The starting design is a nanobody of 124 residues, modelled against a largely helical surface of a prophage protein from Enterobacterales. All the structures and binding outcomes described here come from computation, and none has been measured.

Target sequence: MHKQTFEAICHAENARALNLQAIAVLDMWMDTLTNHDEYEANKVAAIHTLIHAALEHIQKATEVRHVA

Starting design: EVQLVESGGGVVQPGRSLRLSCAASGFAFKFYTMHWVRQAPGKGLEWIGNIDFDGDTDYNPSLKSLVTISRDDSTNTLYLQMNSLRAEDTAIYYCARGPPLYSDSTDLGSFSSWGKGTLVTVSS

Folding the sequences together gives this model.
């Protein structure tokens, strides 16, 4: 693995860790909401979904060095 | 306050079917993965299966042909349909709240809230 590729993977793994921390905060936020807080819960869910999608892109970026 | 209240248990003859309900309140039910777990007399907890917020189900392979899990987000209610009941299906059946959204886990220790359970007795 070239040094530049290794550093890029390390930056991607750091980004993954930050996104997992954000998900943990969003999970705690959702846990404060009831079925009467639907508007706020939909906003938390939307952010959670976007961060999950970002994690999937990070996963693909750290796995892929081949034409597939 | 998160509350999970199971119902529908009772005495049933072998070969019959039974549908259990779990009424949920105090949280945003539609965004949580929900689980069913049972405990037979003198035995440990056995995970039955779950249903995630998208409605996708996953089941314990040993029970997969016998059970169906569903949810109704408009009534905040979780269901367990059990078919062809046998004496070994005698147990206390619990519903449990798992993590929200994409934070799925089947580890029983990760379930944040549990109902008190409903007893199902399969007796000839």
């Amino acid at each position: 693995m070239h040094k530049q590729t290794f550093e890029a993977i390390c930056h991607a793994e750091n980004a993954r860790a930050l996104n997992l921390q954000a998900i943990a905060v969003l999970d705690m936020w959702m846990d404060t909401l009831t079925n009467h807080d639907e508007y706020e819960a939909n906003k938390v869910a939307a952010i959670h979904t976007l961060i999950h999608a970002a994690l999937e892109h990070i996963q693909k970026a750290t796995e892929v060095r081949h034409v597939a | 306050e998160v509350q999970l209240v199971e119902s529908g248990g009772g005495v049933v003859q072998p070969g019959r079917s039974l549908r259990l309900s779990c009424a949920a309140s105090g949280f945003a039910f539609k965004f949580y993965t929900m689980h069913w777990v049972r405990q037979a007399p003198g035995k440990g907890l056995e995970w039955i299966g779950n249903i995630d917020f998208d409605g996708d189900t996953d089941y314990n392979p040993s029970l997969k042909s016998l059970v169906t899990i569903s949810r109704d987000d408009s009534t905040n209610t979780l269901y367990l349909q059990m078919n062809s009941l046998r004496a070994e299906d005698t147990a206390i059946y619990y519903c449990a709240r798992g993590p929200p959204l994409y934070s799925d886990s089947t580890d029983l220790g990760s379930f944040s809230s549990w109902g008190k359970g409903t007893l199902v007795t399969v007796s000839s």

Residues are numbered sequentially along each chain, not by an antibody scheme. The nanobody engages the target with two loops. In CDR1, F31 lies against target M30, A41, N42 and A45, Y32 also rests on target M30, and K30 forms a salt bridge with target E38. In CDR3, R97 pairs with target D31, while the stretch from P100 to S103 covers target D27, A45, H48, T49 and H52. Each variant is made from, and compared with, the best design so far, called the template.

F31K puts a lysine in place of the binder ring that lies against target M30, A41, N42 and A45. The predicted call: worse. The variant has no reliable placement on the target, so its contacts cannot be read. A flexible, charged chain is probably a poor substitute for a flat ring on this mostly nonpolar patch.

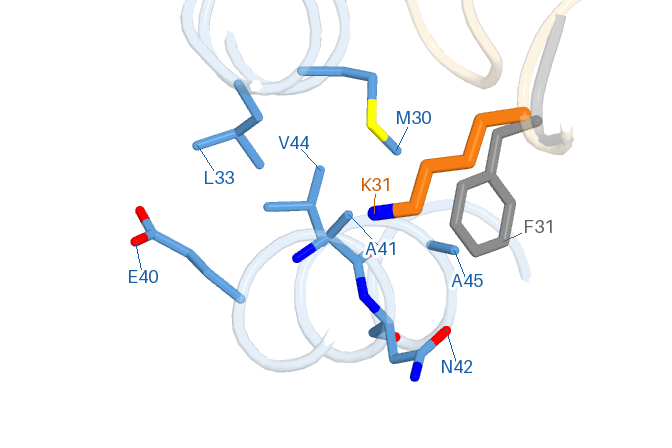
F31K overlaid on the template's pose beside target M30, L33, E40, A41, N42, V44 and A45, with the old side chain gray, the new one orange and target residues blue. The close-ups each come from a single predicted structure, whose polar contacts are dashed; the text counts only contacts that most of the models share.

Y32L and Y102F are made together. Binder Y32 touches target M30 and hydrogen-bonds to the backbone of target D31, while binder Y102 lies on target T49 and H52. The double variant is predicted to bind the target worse. Its position is uncertain, and the loss cannot be assigned to either change: one removes a ring and its hydroxyl, the other only a hydroxyl.

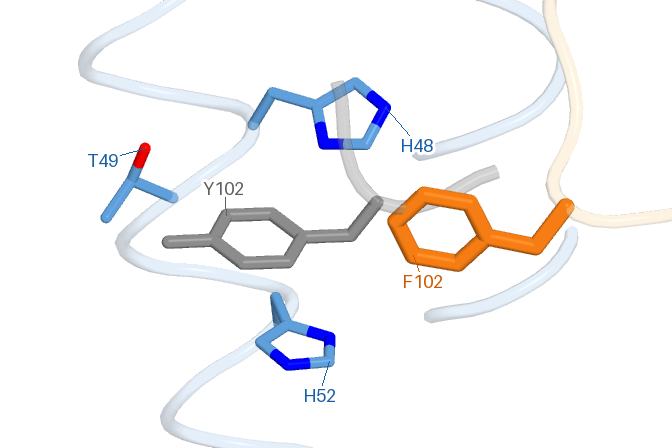
Y102F overlaid on the template's pose, with target H48, T49 and H52.

A28V enlarges a CDR1 alanine that only grazes target M30, L33, T34, N35 and A41. The modelled complex is tighter than the template's, and the change is kept. Valine settles against target L33 and A41, its added methyl groups apparently filling space that alanine leaves open. Nearby, the backbone hydrogen bond from binder F27 to target N35 gives way to one from G26, and binder K30 gains packing against target E38 and a hydrogen bond to N42.

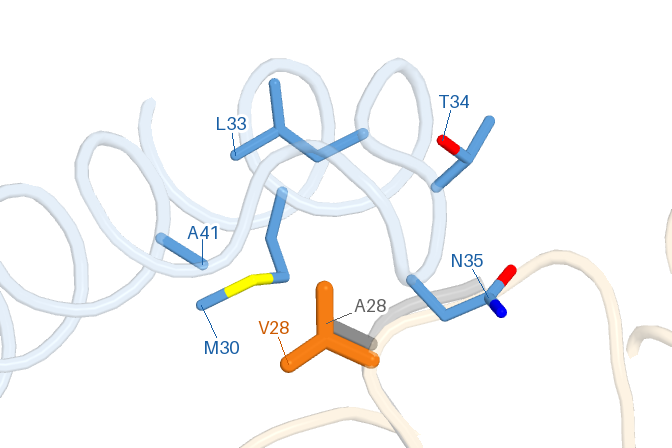
A28V among target M30, L33, T34, N35 and A41.

D104S removes a negative charge from a CDR3 position with no lasting target contact. The computed call is better, and S104 joins the template. Serine makes no lasting contact either, and binder K30 loses its hydrogen bond to target N42, so the contacts do not explain the gain. Reduced long-range repulsion from the acidic target site is one possibility.

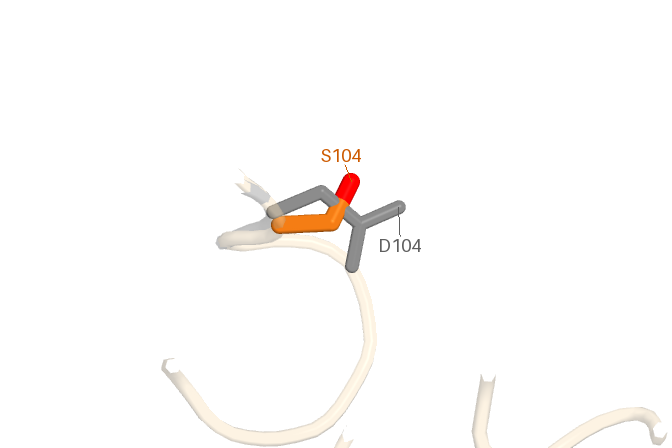
D104S, with no target residue near enough to be drawn.

F31Y adds a hydroxyl to the binder ring seated on target M30, A41, N42 and A45. This variant is expected to bind about as well, and the template keeps F31. Tyrosine preserves the packing and adds a hydrogen bond to target N42. That bond may merely repay the cost of taking its partners away from water.

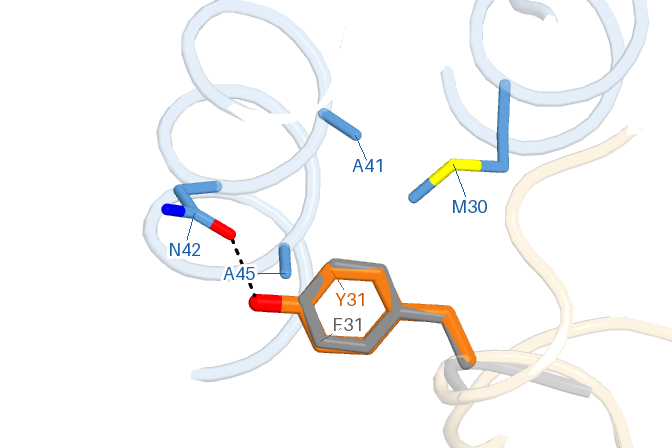
F31Y against target M30, A41, N42 and A45.

L101F enlarges the CDR3 leucine that rests on target A45 and H48. The complex is predicted to be less tight than the template's. Phenylalanine reaches target M30 and V44 as well, and binder K30 and Y32 gain hydrogen bonds to target N42 and D31, respectively. However, binder S103 loses its bonds to target D27 and H48, and Y102 leaves target T49. The larger ring seems to win its contacts by displacing its neighbours.

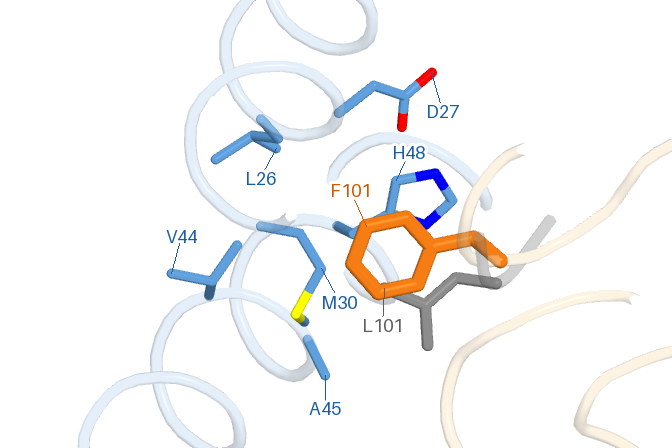
L101F with target L26, D27, M30, V44, A45 and H48.

K30Y replaces the CDR1 lysine that lies along target E38 and forms a salt bridge with it. The predicted call: far worse. Tyrosine finds no stable partner, binder G26 loses its bond to target N35, and binder V28 comes away from target M30 and L33. The charge pair probably helps hold this whole part of the loop in place.

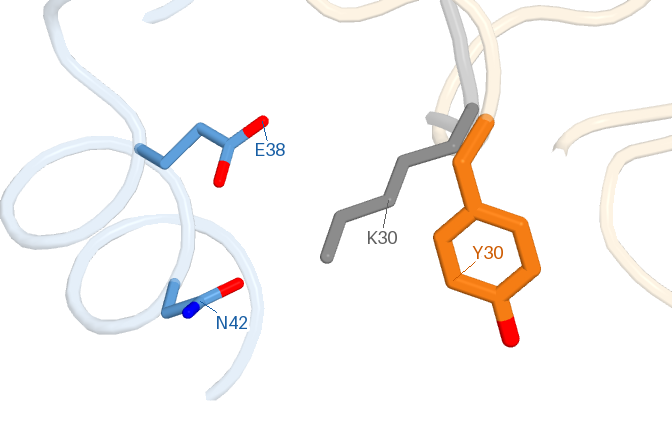
K30Y beside target E38 and N42.

P99G exchanges a CDR3 proline, which has no persistent target contact, for glycine. The variant binds the target better in the model and becomes the template. Glycine also stays clear of the target, while binder V28 gains contact with target T34 and binder G26 loses its bond to target N35. A freer backbone may let the loops settle more comfortably, though the contacts give no clear explanation.

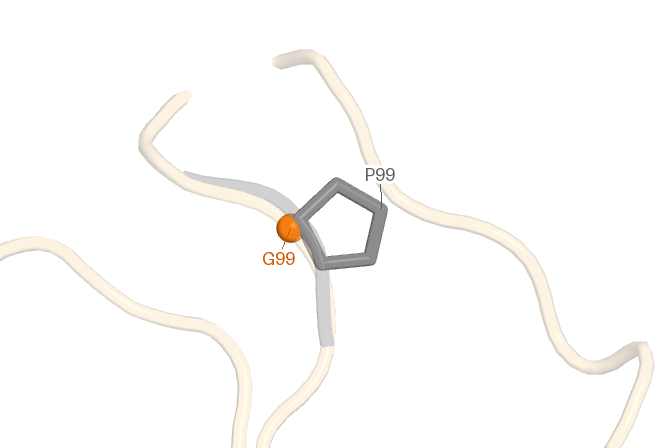
P99G, with no target residue within drawing distance.

R97Y replaces the arginine at the base of CDR3 that pairs with target D31. The computed complex is far less tight than the template's, and no dependable binding arrangement emerges. Tyrosine offers bulk and a hydroxyl but no positive charge, so loss of the salt bridge is the likely cause.

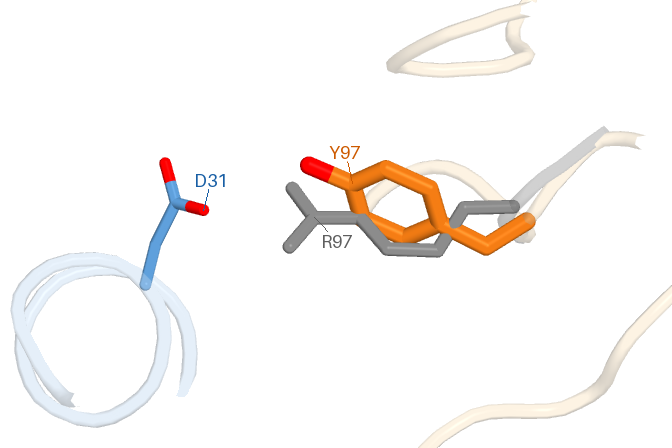
R97Y overlaid on the template's pose, beside target D31.

Y32N puts a small amide in place of the CDR1 ring that rests on target M30. The modelled call is far worse. The variant cannot be placed with confidence. Methionine packs well against aromatic rings, and asparagine is probably too short and polar to offer a similar surface.

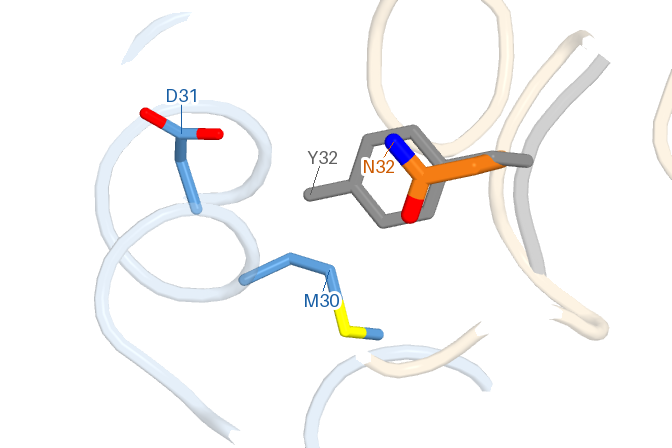
Y32N with target M30 and D31.

K30Y is now made on the template carrying G99, where the binder lysine still pairs with target E38. The variant is predicted to bind far worse. Tyrosine again has no lasting contact, and binder V28 loses its packing against target M30. The same result in both backgrounds strengthens the case for a positive charge here.

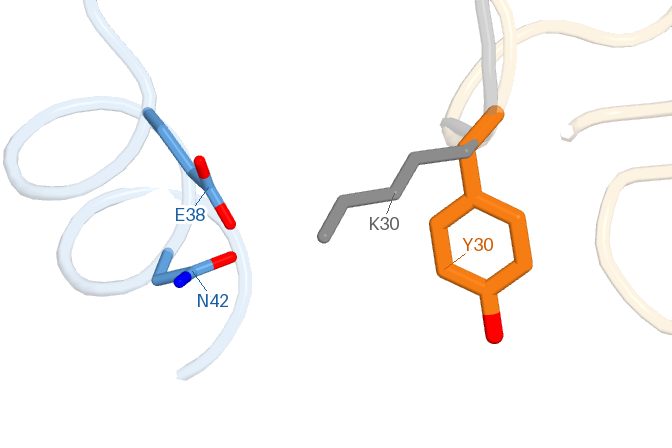
K30Y near target E38 and N42.

P100Y replaces the CDR3 proline that sits against target D27. The complex is expected to be much weaker than the template's. With no trustworthy structure for it, the reason is open: tyrosine may be too large for the space, or the loop may need proline's restricted backbone at this position.

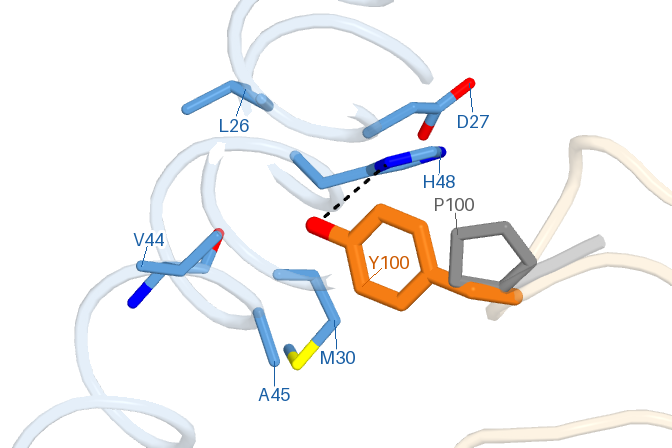
P100Y with target L26, D27, M30, V44, A45 and H48.

Y102N shortens the CDR3 residue that now spans target H48, T49 and H52. The predicted call: far worse. The model finds no convincing way to seat the variant. A broad ring suits a surface flanked by histidines, and asparagine presumably covers too little of it.

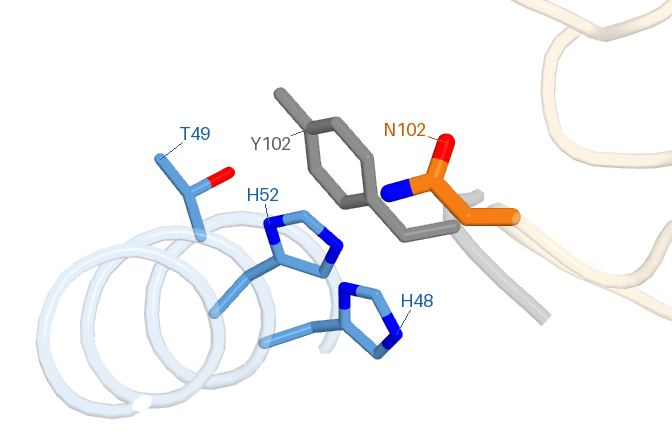
Y102N beside target H48, T49 and H52.

S103G removes the binder side chain that hydrogen-bonds to target D27 and H48. The variant is computed to bind the target far worse. Glycine holds no steady contact, and binder V28 leaves target T34. New hydrogen bonds from binder G26 to target N35 and from binder Y32 to the backbone of target M30 do not compensate. The small serine hydroxyl appears to be an important anchor.

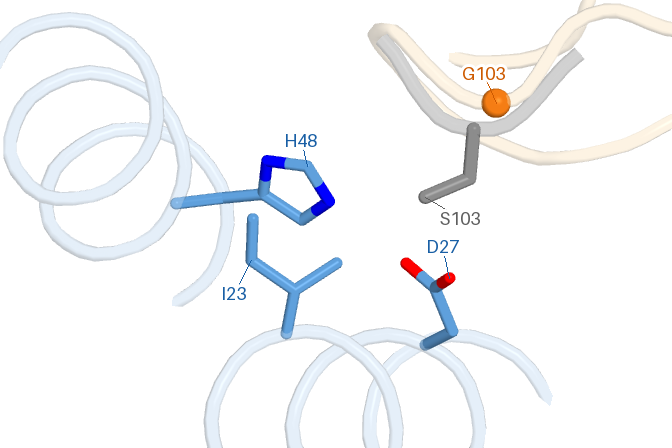
S103G with target I23, D27 and H48.

G26R and T33N are made together in CDR1, where G26 only brushes target L33 and T34, and binder T33 has no lasting contact. The predicted complex is tighter than the template's, and both changes are carried forward. Arginine brushes the same residues and asparagine stays out of steady contact, so the contacts do not account for the gain. Added positive charge might suit the acidic site, but neither change can be credited alone.

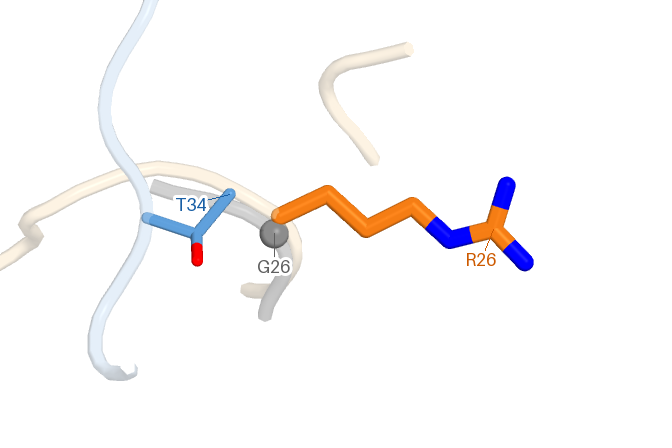
G26R near target T34.

F31I puts a branched aliphatic chain in place of the binder ring on target M30, A41, N42 and A45. The computed call is far worse, and the variant has no reliable placement. Taken with the lysine and tyrosine variants, this suggests that the patch needs the flat shape and reach of an aromatic ring, and that hydrophobicity alone is not enough.

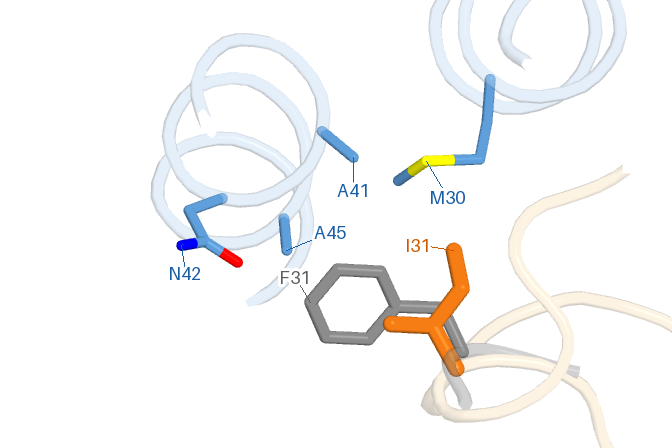
F31I with target M30, A41, N42 and A45.

S103T adds a methyl group to the binder serine bonded to target D27 and H48. The variant is predicted to bind about as well, and serine stays. Threonine keeps both hydrogen bonds and also presses against target D27. The hydroxyl seems to do the work, with the methyl simply tolerated.

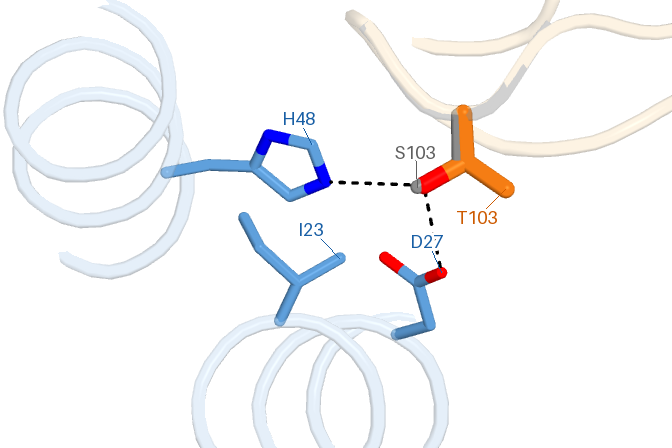
S103T beside target I23, D27 and H48.

S103D replaces that same serine, the partner of target D27 and H48, with an acid. The modelled complex is less tight than the template's. Aspartate touches target D27 but loses both hydrogen bonds, and binder Y102 loses contact with target H48. The neighbouring carboxylates probably repel, where a hydroxyl could donate a hydrogen bond.

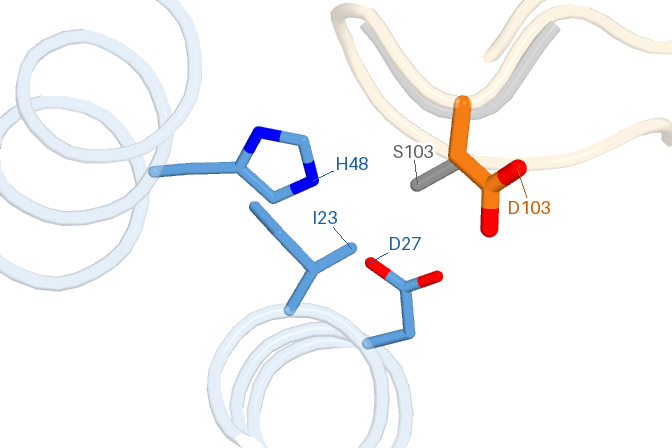
S103D with target I23, D27 and H48.

The best design overall carries G26R, A28V, T33N, P99G and D104S. It is predicted to bind far better than the starting design, and its interface is modelled with confidence.

Final design: EVQLVESGGGVVQPGRSLRLSCAASRFVFKFYNMHWVRQAPGKGLEWIGNIDFDGDTDYNPSLKSLVTISRDDSTNTLYLQMNSLRAEDTAIYYCARGGPLYSSSTDLGSFSSWGKGTLVTVSS

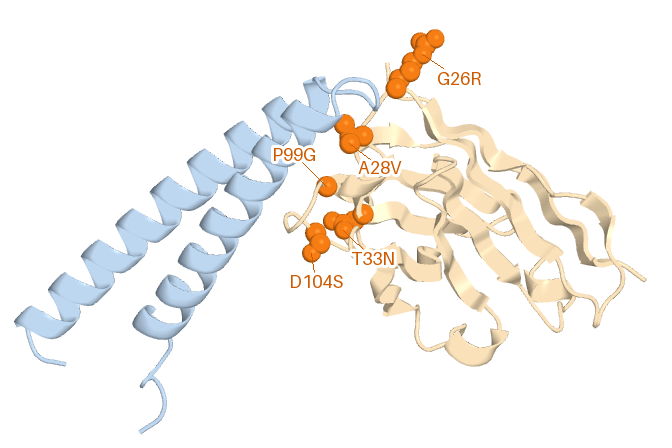
The whole final complex, with the target pale blue, the binder pale orange and the side chains that differ from the start shown as orange spheres.

Against this target, the predictions favor a binder that covers the nonpolar patch around target M30 and A41 and supplies partners for the acids beside it. In CDR1, that means valine rather than alanine at 28, phenylalanine or tyrosine at 31, and tyrosine at 32. Binder K30 and R97 provide positive charges for target E38 and D31. Further along CDR3, the predictions favor proline at 100, leucine at 101, tyrosine at 102 across the target histidines, and serine or threonine at 103 to bond with target D27 and H48. Outside the close contacts, they favor glycine at 99, serine over aspartate at 104, and R26 with N33 as a pair.

The changes to avoid, by the same predictions, are trading either salt bridge for a ring, removing the aromatic rings at binder 31, 32 or 102, crowding 100 or 101 with a larger side chain, and leaving 103 bare or acidic. Extra contacts at one position are no sure gain, especially when they cost its neighbours theirs.